# Shaping a nanobody against an Erwiniaceae lysozyme

The target is a lysozyme from the bacterial family Erwiniaceae, and the sequence shown may be one domain of the protein.

Target sequence: MNISERGIDFIKAQEKLRLTAEKNEAGVWTLGYGHTESVHEGDSVTSEQADVLLISDLNKCAGLLRQKLGVPVTQNQFDALCSILHSVGPGQRGVKAGLIELKSGQPSTLLMFLNQGCYAAAAEQFGSWIYAGNGVVKTLITRREREKNLFLRPL

The binder is a nanobody (VHH) of 122 residues.

Starting sequence: EVQVVESGGGLVQPGGSLRLSCAASGFTSSFSRIIVGWYRQAPGNQHERVAIIGPSGSAEYPDSVKGRFTISRDNAKNTGYLQMNSLKSEDTAVYYCATYVILRPGEHDEYWGQGTQVTVSS

Predicted starting complex, target first:
Amino acid sequence: MNISERGIDFIKAQEKLRLTAEKNEAGVWTLGYGHTESVHEGDSVTSEQADVLLISDLNKCAGLLRQKLGVPVTQNQFDALCSILHSVGPGQRGVKAGLIELKSGQPSTLLMFLNQGCYAAAAEQFGSWIYAGNGVVKTLITRREREKNLFLRPL
Amino acid sequence: EVQVVESGGGLVQPGGSLRLSCAASGFTSSFSRIIVGWYRQAPGNQHERVAIIGPSGSAEYPDSVKGRFTISRDNAKNTGYLQMNSLKSEDTAVYYCATYVILRPGEHDEYWGQGTQVTVSS
Repeated sequence: MNISERGIDFIKAQEKLRLTAEKNEAGVWTLGYGHTESVHEGDSVTSEQADVLLISDLNKCAGLLRQKLGVPVTQNQFDALCSILHSVGPGQRGVKAGLIELKSGQPSTLLMFLNQGCYAAAAEQFGSWIYAGNGVVKTLITRREREKNLFLRPL
Repeated sequence: EVQVVESGGGLVQPGGSLRLSCAASGFTSSFSRIIVGWYRQAPGNQHERVAIIGPSGSAEYPDSVKGRFTISRDNAKNTGYLQMNSLKSEDTAVYYCATYVILRPGEHDEYWGQGTQVTVSS
């Protein structure tokens, strides 16, 4: 399963398009639609290049989800999971928490419940991912609620 | 100190009913914010989730027990319940209450009881 065109549009609506690199609320250089890999001050892209970067990033997210999901999901659920994975990142044992892996190396609570077939319990976990460097981020609260609603939306 | 204690197990004939209780104490969070799950394990098998209920009251069940088992909670008593009806010999197992305390971004603590035996015997 891959992210749908509607899922890509959903993510674009949540991300500010940055044609020139800017620091996000966590102090990380970002470009395009939340792209962070190899981004430096002064980097720039056209809107067409931003789309290519986003599609590349989302293909990586989709690949990780295909490897780590142990239960069936709807297209809406897959798109919502891609959106939060793109926003939060996969995580890395011993370094930082993410959707796939916490600092402990355990899966996130969201992924744990999801892989038990507990879709409602997993949906409740979107709202915990609202923090960045200086505490609670209001734009993340809104995005997590929209992602939860997409996850719960019937086909 | 967090404690989770199951009770209400026992021997019952096929078609019978049992109600399991999960008494919880020692949480720093309100019980109303705790996720409660019931799991079972028969000899030689892995743990199987048979019910889960979140803070919103949403409950979920696998097909093997749907329509026969009902999870509920009494937040005033810090207690979760599993009503088991129309019991079958296949329901014979040790039943565990699990509680999940949500901590920070994407993280939880788990607390499990010692289990209570349910035996369905003709």

The site on the target combines helices and loops. It offers nonpolar surface at Met112, Phe113, Cys118, Ala120 and Ala121, polar side chains at Thr109, Gln116, Glu124, Gln125 and Ser128, and the aromatic rings of Trp129 and Tyr131. Numbering runs sequentially along each chain and follows no antibody scheme.

All structures and changes in binding described here are predictions, not measurements. Each candidate makes changes to the nanobody and is compared with the parent sequence, the best design up to that point. Changes carry forward only when a candidate becomes the new parent.

## 1. Ile102 to Thr and His108 to Lys

With Ile102 changed to Thr and His108 to Lys, both in CDR3, the nanobody is predicted to bind far worse. In the parent, Ile102 only grazes target Thr109 and Gln125, whereas His108 hydrogen-bonds to target Thr109 and rests against it and Met112. The candidate cannot be placed reliably on the target. Losing the histidine's contacts is a plausible cause, but the two changes cannot be separated.

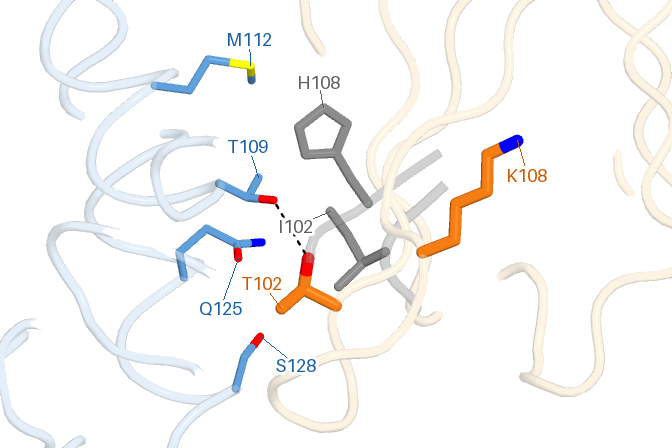
Ile102 to Thr and His108 to Lys, with old side chains in gray, new ones in orange, and target Thr109, Met112, Gln125 and Ser128 in blue. The close-ups each come from a single predicted structure, whose polar contacts are dashed; the text goes by what most predictions agree on, which may be fewer bonds.

## 2. Glu60 to Met and Gly106 to Glu

Changing Glu60 to Met in CDR2 and Gly106 to Glu in CDR3 sends computed binding sharply down. The parent's Glu60 hydrogen-bonds to the target backbone at Tyr119, Ala120 and Ala121 and lies against Cys118 through Ala120. Its Gly106 makes backbone hydrogen bonds to target Thr109 and Ser128. No dependable complex emerges for the candidate. Methionine lacks the carboxylate, and a side chain at 106 may crowd a close approach, so either could be responsible.

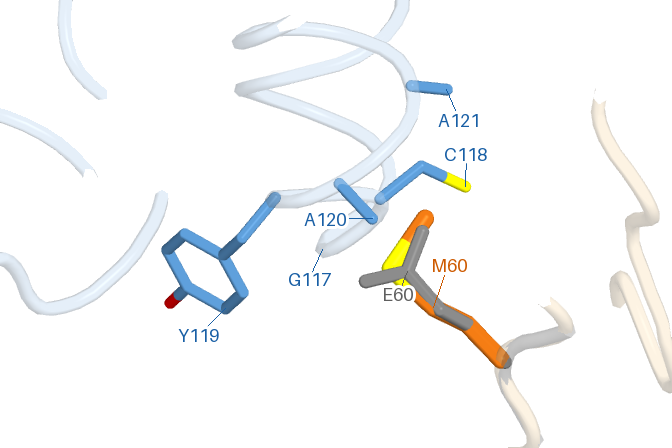
Glu60 to Met, overlaid on the parent's pose, with target Gly117 through Ala121.

## 3. Ser56 to Lys

Ser56 to Lys, in CDR2, is disfavored by the calculation. The serine hydrogen-bonds to target Glu124. Lysine forms a salt bridge with that glutamate, but also brings its positive charge near target Lys148. Repulsion from this neighbor may outweigh the new attraction.

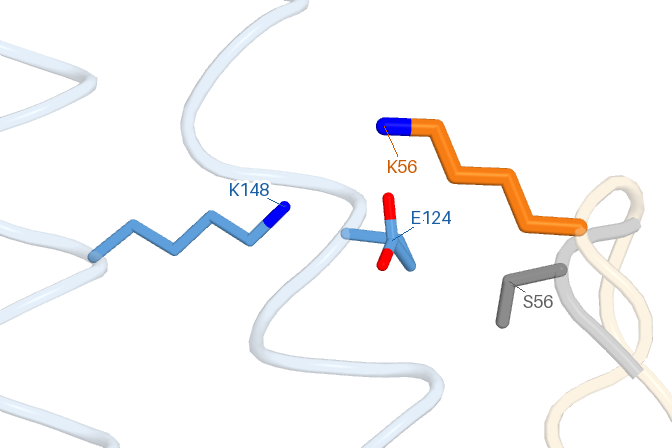
Ser56 to Lys beside target Glu124 and Lys148.

## 4. Ser56 to Arg and Glu60 to Asp

When Ser56 changes to Arg and Glu60 to Asp, the modelled interaction gets weaker. Like lysine, arginine pairs with target Glu124 while sitting close to Lys148. The shorter Asp60 keeps the hydrogen bonds to the target backbone but no longer lies against Tyr119. The charge conflict fits the previous result, though the aspartate may contribute too.

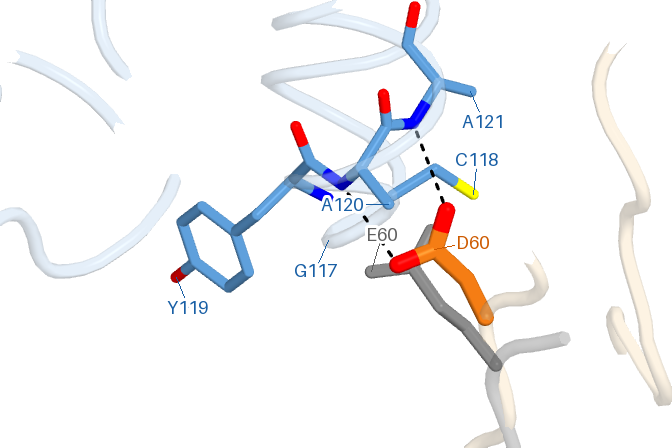
Glu60 to Asp alongside target Gly117 through Ala121.

## 5. Ile102 to Tyr and Gly106 to Asp

Together, Ile102 to Tyr and Gly106 to Asp are predicted to diminish binding greatly. The candidate has no trustworthy placement, so its contacts are unknown. Tyrosine adds bulk where isoleucine made light contact, and aspartate adds bulk and charge where the glycine backbone meets target Thr109 and Ser128. Either might unseat CDR3.

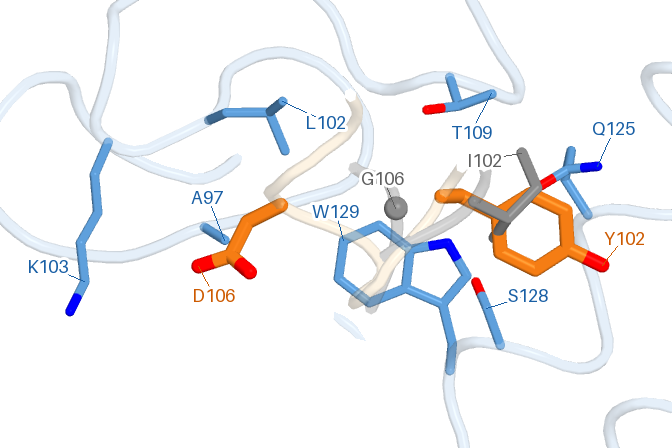
Ile102 to Tyr and Gly106 to Asp, overlaid on the parent's pose, with target residues including Thr109, Gln125, Ser128 and Trp129.

## 6. Ile52 to Met and Gly106 to Ser

The calculation strongly disfavors Ile52 to Met combined with Gly106 to Ser. In the parent, Ile52 of CDR2 sits against target Phe113 and Cys118, while for the candidate no clear binding arrangement is found. Flexible methionine may fit that patch less well than branched isoleucine. Alternatively, even serine may be too much at 106, since glycine allows backbone angles that other residues adopt poorly.

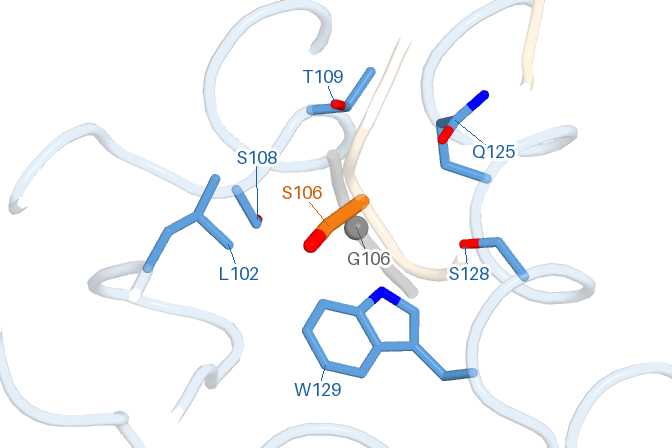
Gly106 to Ser among target residues including Ser108, Thr109, Ser128 and Trp129.

## 7. Ser56 to Asn and Ile102 to Ser

A candidate carrying Ser56 to Asn and Ile102 to Ser is predicted to bind much worse. Its position on the target is uncertain. Asparagine could in principle keep the hydrogen bond to target Glu124, and the nanobody's Ile102 made little contact, so the contacts do not explain a loss this large.

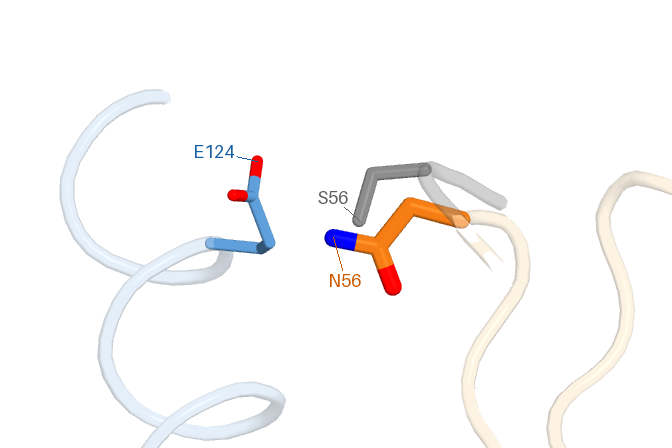
Ser56 to Asn next to target Glu124.

## 8. Ser56 to Trp

Ser56 to Trp is predicted to boost binding, and this candidate becomes the parent sequence. In place of serine's hydrogen bond, the indole ring lies against target Ala121 and Glu124. Nearby, the nanobody's Glu60 stops resting on target Tyr119 but keeps its hydrogen bonds. A broad, neutral side chain probably suits this spot because it covers surface without bringing a positive charge toward target Lys148.

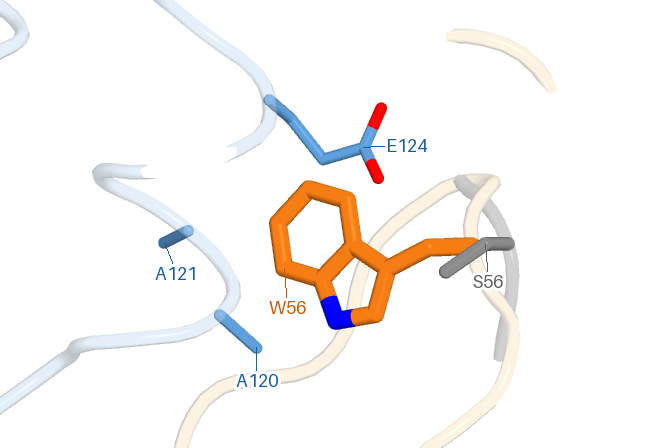
Ser56 to Trp with target Ala120, Ala121 and Glu124.

## 9. Val36 to Leu and Trp56 to Gly

Computed binding falls steeply with Val36 to Leu, in CDR1, and Trp56 to Gly. Neither valine nor leucine at 36 makes lasting contact with the target. Glycine gives up the ring's contacts with target Ala121 and Glu124 and offers no steady replacement. That is the likelier cause, although leucine could disturb the nanobody internally.

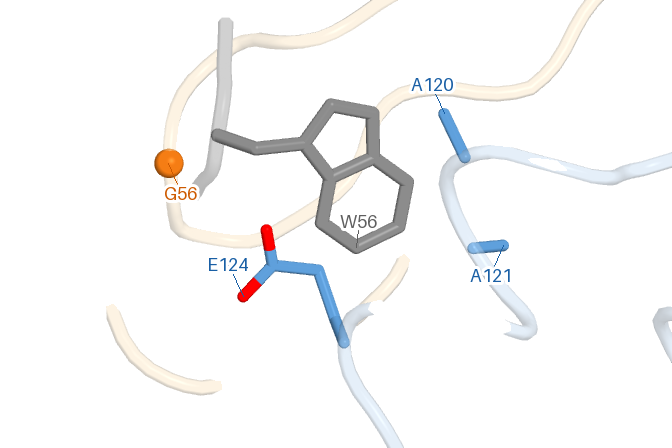
Trp56 to Gly with target Ala120, Ala121 and Glu124.

## 10. Glu60 to Asp and Tyr100 to Thr

Pairing Glu60 to Asp with Tyr100 to Thr makes the modelled interaction much weaker. The parent's Tyr100, in CDR3, leans on target Met112 and Phe113, which the small threonine may struggle to reach. The candidate yields no reliable complex in which to check this. Asp60 kept its hydrogen bonds in candidate 4, but that design was also disfavored, so it cannot be assumed harmless.

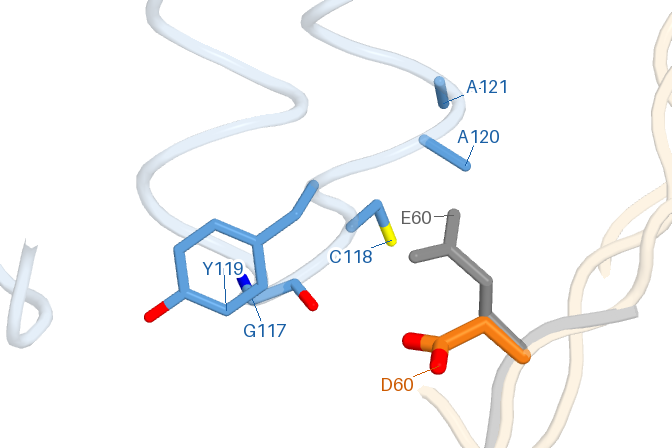
Glu60 to Asp, overlaid on the parent's pose, with target Gly117 through Ala121.

## 11. Tyr100 to Phe

Tyr100 to Phe removes only a hydroxyl group, and the candidate is predicted to bind far worse. Phenylalanine meets target Met112 and Phe113 just as tyrosine does, so the contacts leave the result unexplained. The hydroxyl might help hold the loop in shape, but that is conjecture.

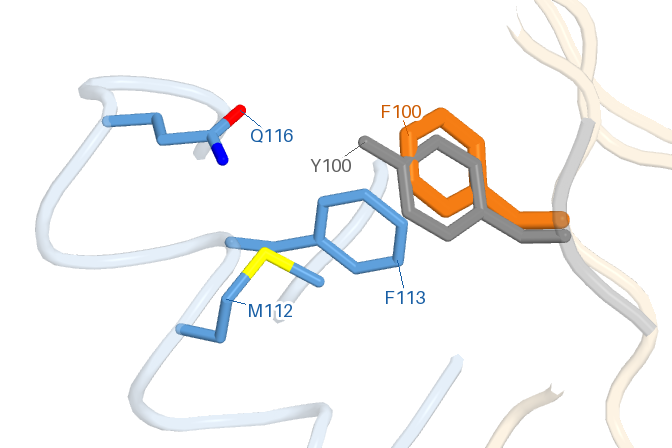
Tyr100 to Phe near target Met112, Phe113 and Gln116.

## 12. Tyr100 to Lys

Tyr100 to Lys is heavily disfavored by the calculation. The nanobody no longer settles into a convincing position. A flexible, charged side chain is probably a poor substitute for an aromatic ring against the nonpolar Met112 and Phe113 of the target.

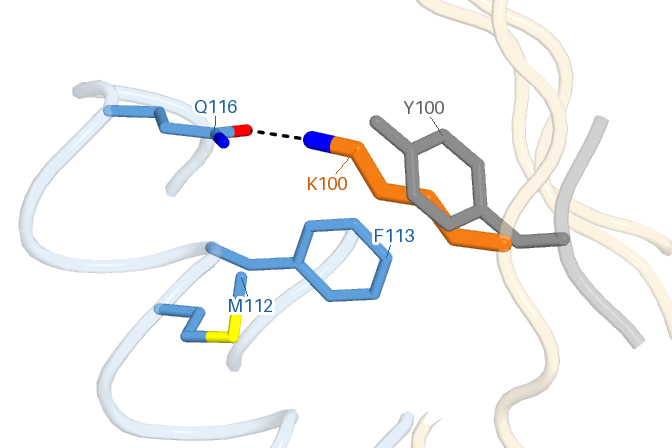
Tyr100 to Lys near target Met112, Phe113 and Gln116.

## 13. Trp56 to Phe and Glu110 to Asn

With Trp56 changed to Phe and Glu110, in CDR3, to Asn, computed binding drops a long way. The geometry of the new complex is uncertain. The smaller ring may cover target Ala121 and Glu124 less well. The parent's Glu110 only brushes target Met112, but it could matter to loop shape, so neither change can be singled out.

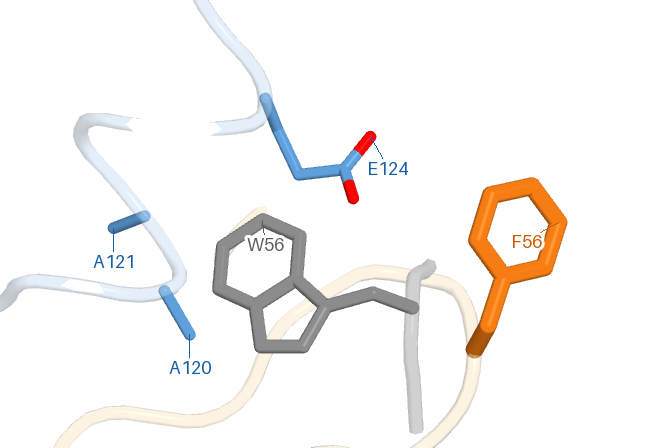
Trp56 to Phe, overlaid on the parent's pose, with target Ala120, Ala121 and Glu124.

## 14. Glu60 to Tyr

On its own, Glu60 to Tyr is predicted to diminish binding severely. No credible placement is found. A carboxylate is well suited to accepting hydrogen bonds from backbone NH groups, and a bulky phenol probably cannot reproduce glutamate's fit along target Tyr119, Ala120 and Ala121.

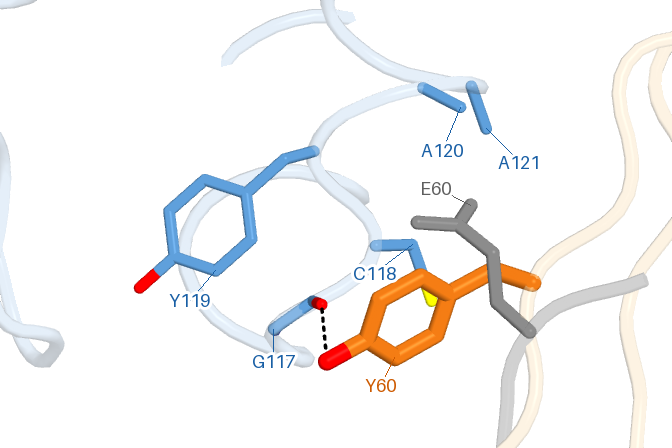
Glu60 to Tyr alongside target Gly117 through Ala121.

## 15. Ile102 to Pro and His108 to Arg

Ile102 to Pro together with His108 to Arg makes the modelled interaction stronger, and both join Trp56 in the parent sequence. Arginine keeps histidine's hydrogen bond to target Thr109 and its contact with Thr109 and Met112, and adds a hydrogen bond to the backbone of target Pro107. The new Pro102 only skims target Gln125. Arginine's longer reach may explain the gain, and proline may stiffen the loop, but neither change is tested alone.

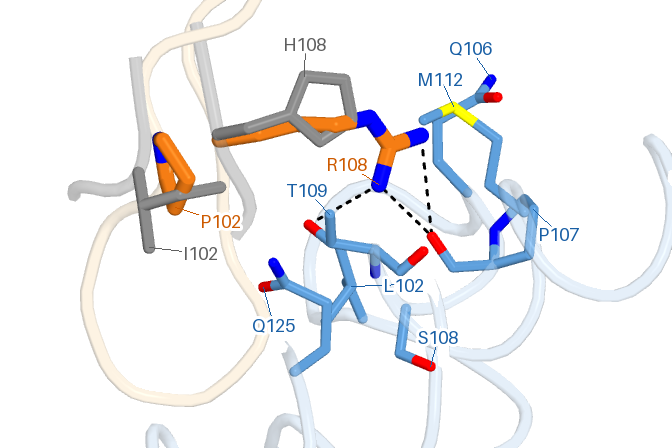
Ile102 to Pro and His108 to Arg with target residues including Pro107, Thr109, Met112 and Gln125.

## 16. Pro105 to Gly and Arg108 to His

Changing Pro105 to Gly and Arg108 back to His gives a candidate predicted to bind much worse. In the parent, Pro105 rests on target Trp129 and Arg108 reaches the backbone of target Pro107. The candidate cannot be positioned with any certainty. It may suffer from losing arginine's reach while CDR3 also becomes more flexible.

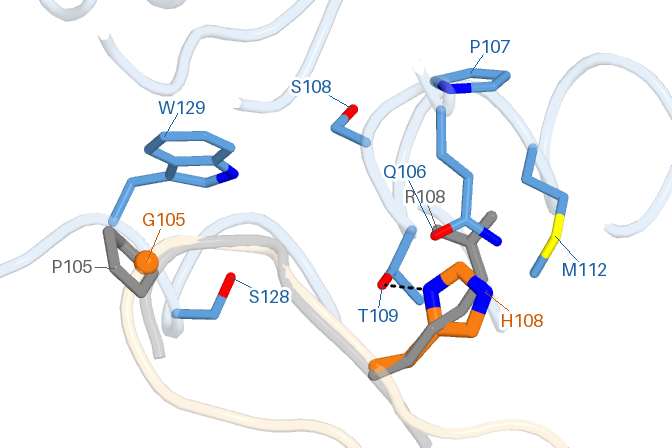
Pro105 to Gly and Arg108 to His with target residues including Pro107, Thr109, Ser128 and Trp129.

## 17. Tyr100 to Lys and Gly106 to Ala

The modelled interaction weakens greatly with Tyr100 to Lys and Gly106 to Ala. No well-defined complex results. Lysine removes the ring that met target Met112 and Phe113, and it was enough for a similar outcome in candidate 12. This result therefore says little about whether alanine preserves the backbone bonds to target Thr109 and Ser128.

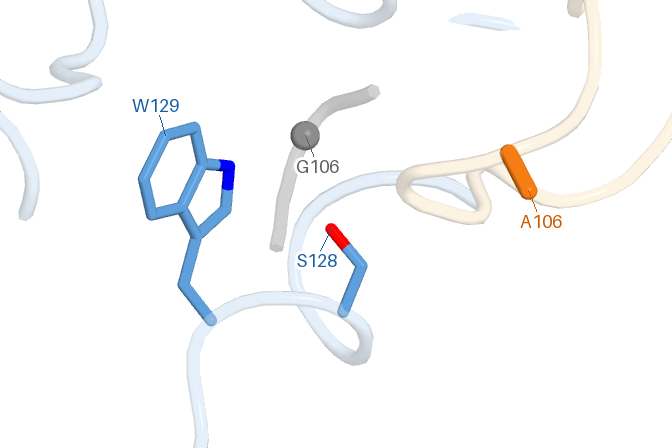
Gly106 to Ala, overlaid on the parent's pose, with target Ser128 and Trp129.

## 18. Arg104 to Pro and Pro105 to Gly

Arg104 to Pro with Pro105 to Gly, both in CDR3, is favored by the calculation, and both changes are kept. Pro104 lies against target Tyr131, as the arginine did. Gly105 trades proline's contact with target Trp129 for a backbone-to-backbone hydrogen bond with target Ser128. The same glycine appeared in the disfavored candidate 16, so its company seems to matter. Here the nanobody retains Arg108, and the neighboring proline may restrain the loop while glycine turns toward the target.

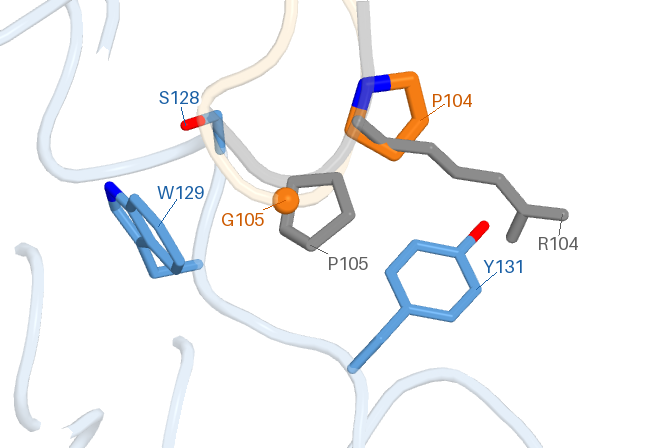
Arg104 to Pro and Pro105 to Gly with target Ser128, Trp129 and Tyr131.

## The resulting design

Candidate 18 is the best design overall. It carries Ser56 to Trp, Ile102 to Pro, Arg104 to Pro, Pro105 to Gly and His108 to Arg. It is predicted to bind far better than the starting nanobody, and its interface is modelled with confidence.

Final sequence: EVQVVESGGGLVQPGGSLRLSCAASGFTSSFSRIIVGWYRQAPGNQHERVAIIGPWGSAEYPDSVKGRFTISRDNAKNTGYLQMNSLKSEDTAVYYCATYVPLPGGERDEYWGQGTQVTVSS

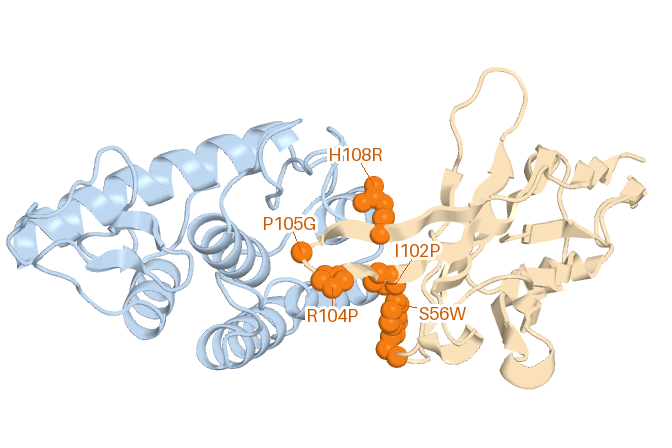
The whole final complex, with the target in pale blue, the nanobody in pale orange and side chains that differ from the start as orange spheres.

## What this target wants from a binder

The predictions favor nonpolar cover for target Met112, Phe113 and Cys118, supplied by the nanobody's Ile35, Ile52 and Tyr100. Framework residues Tyr39 and Arg49 add hydrogen bonds to target Gln116, although they, like Ile35, are never varied. In CDR2, the calculation prefers glutamate at 60, facing the target backbone from Tyr119 to Ala121, and a large neutral tryptophan at 56, over target Ala121 and Glu124.

In CDR3, the favored design uses glycines at 105 and 106 to bring its backbone to target Ser128 and Thr109, prolines at 102 and 104 against target Gln125 and Tyr131, and a long hydrogen-bond donor, arginine, at 108. The evidence for these residues comes from paired changes, so they are best treated as a set.

The predictions argue against positive charge at nanobody position 56, near target Lys148, against giving up the carboxylate at 60, and against replacing Tyr100, even with phenylalanine. A side chain at 106 also looks risky: every candidate with one is strongly disfavored, though each carries a second change.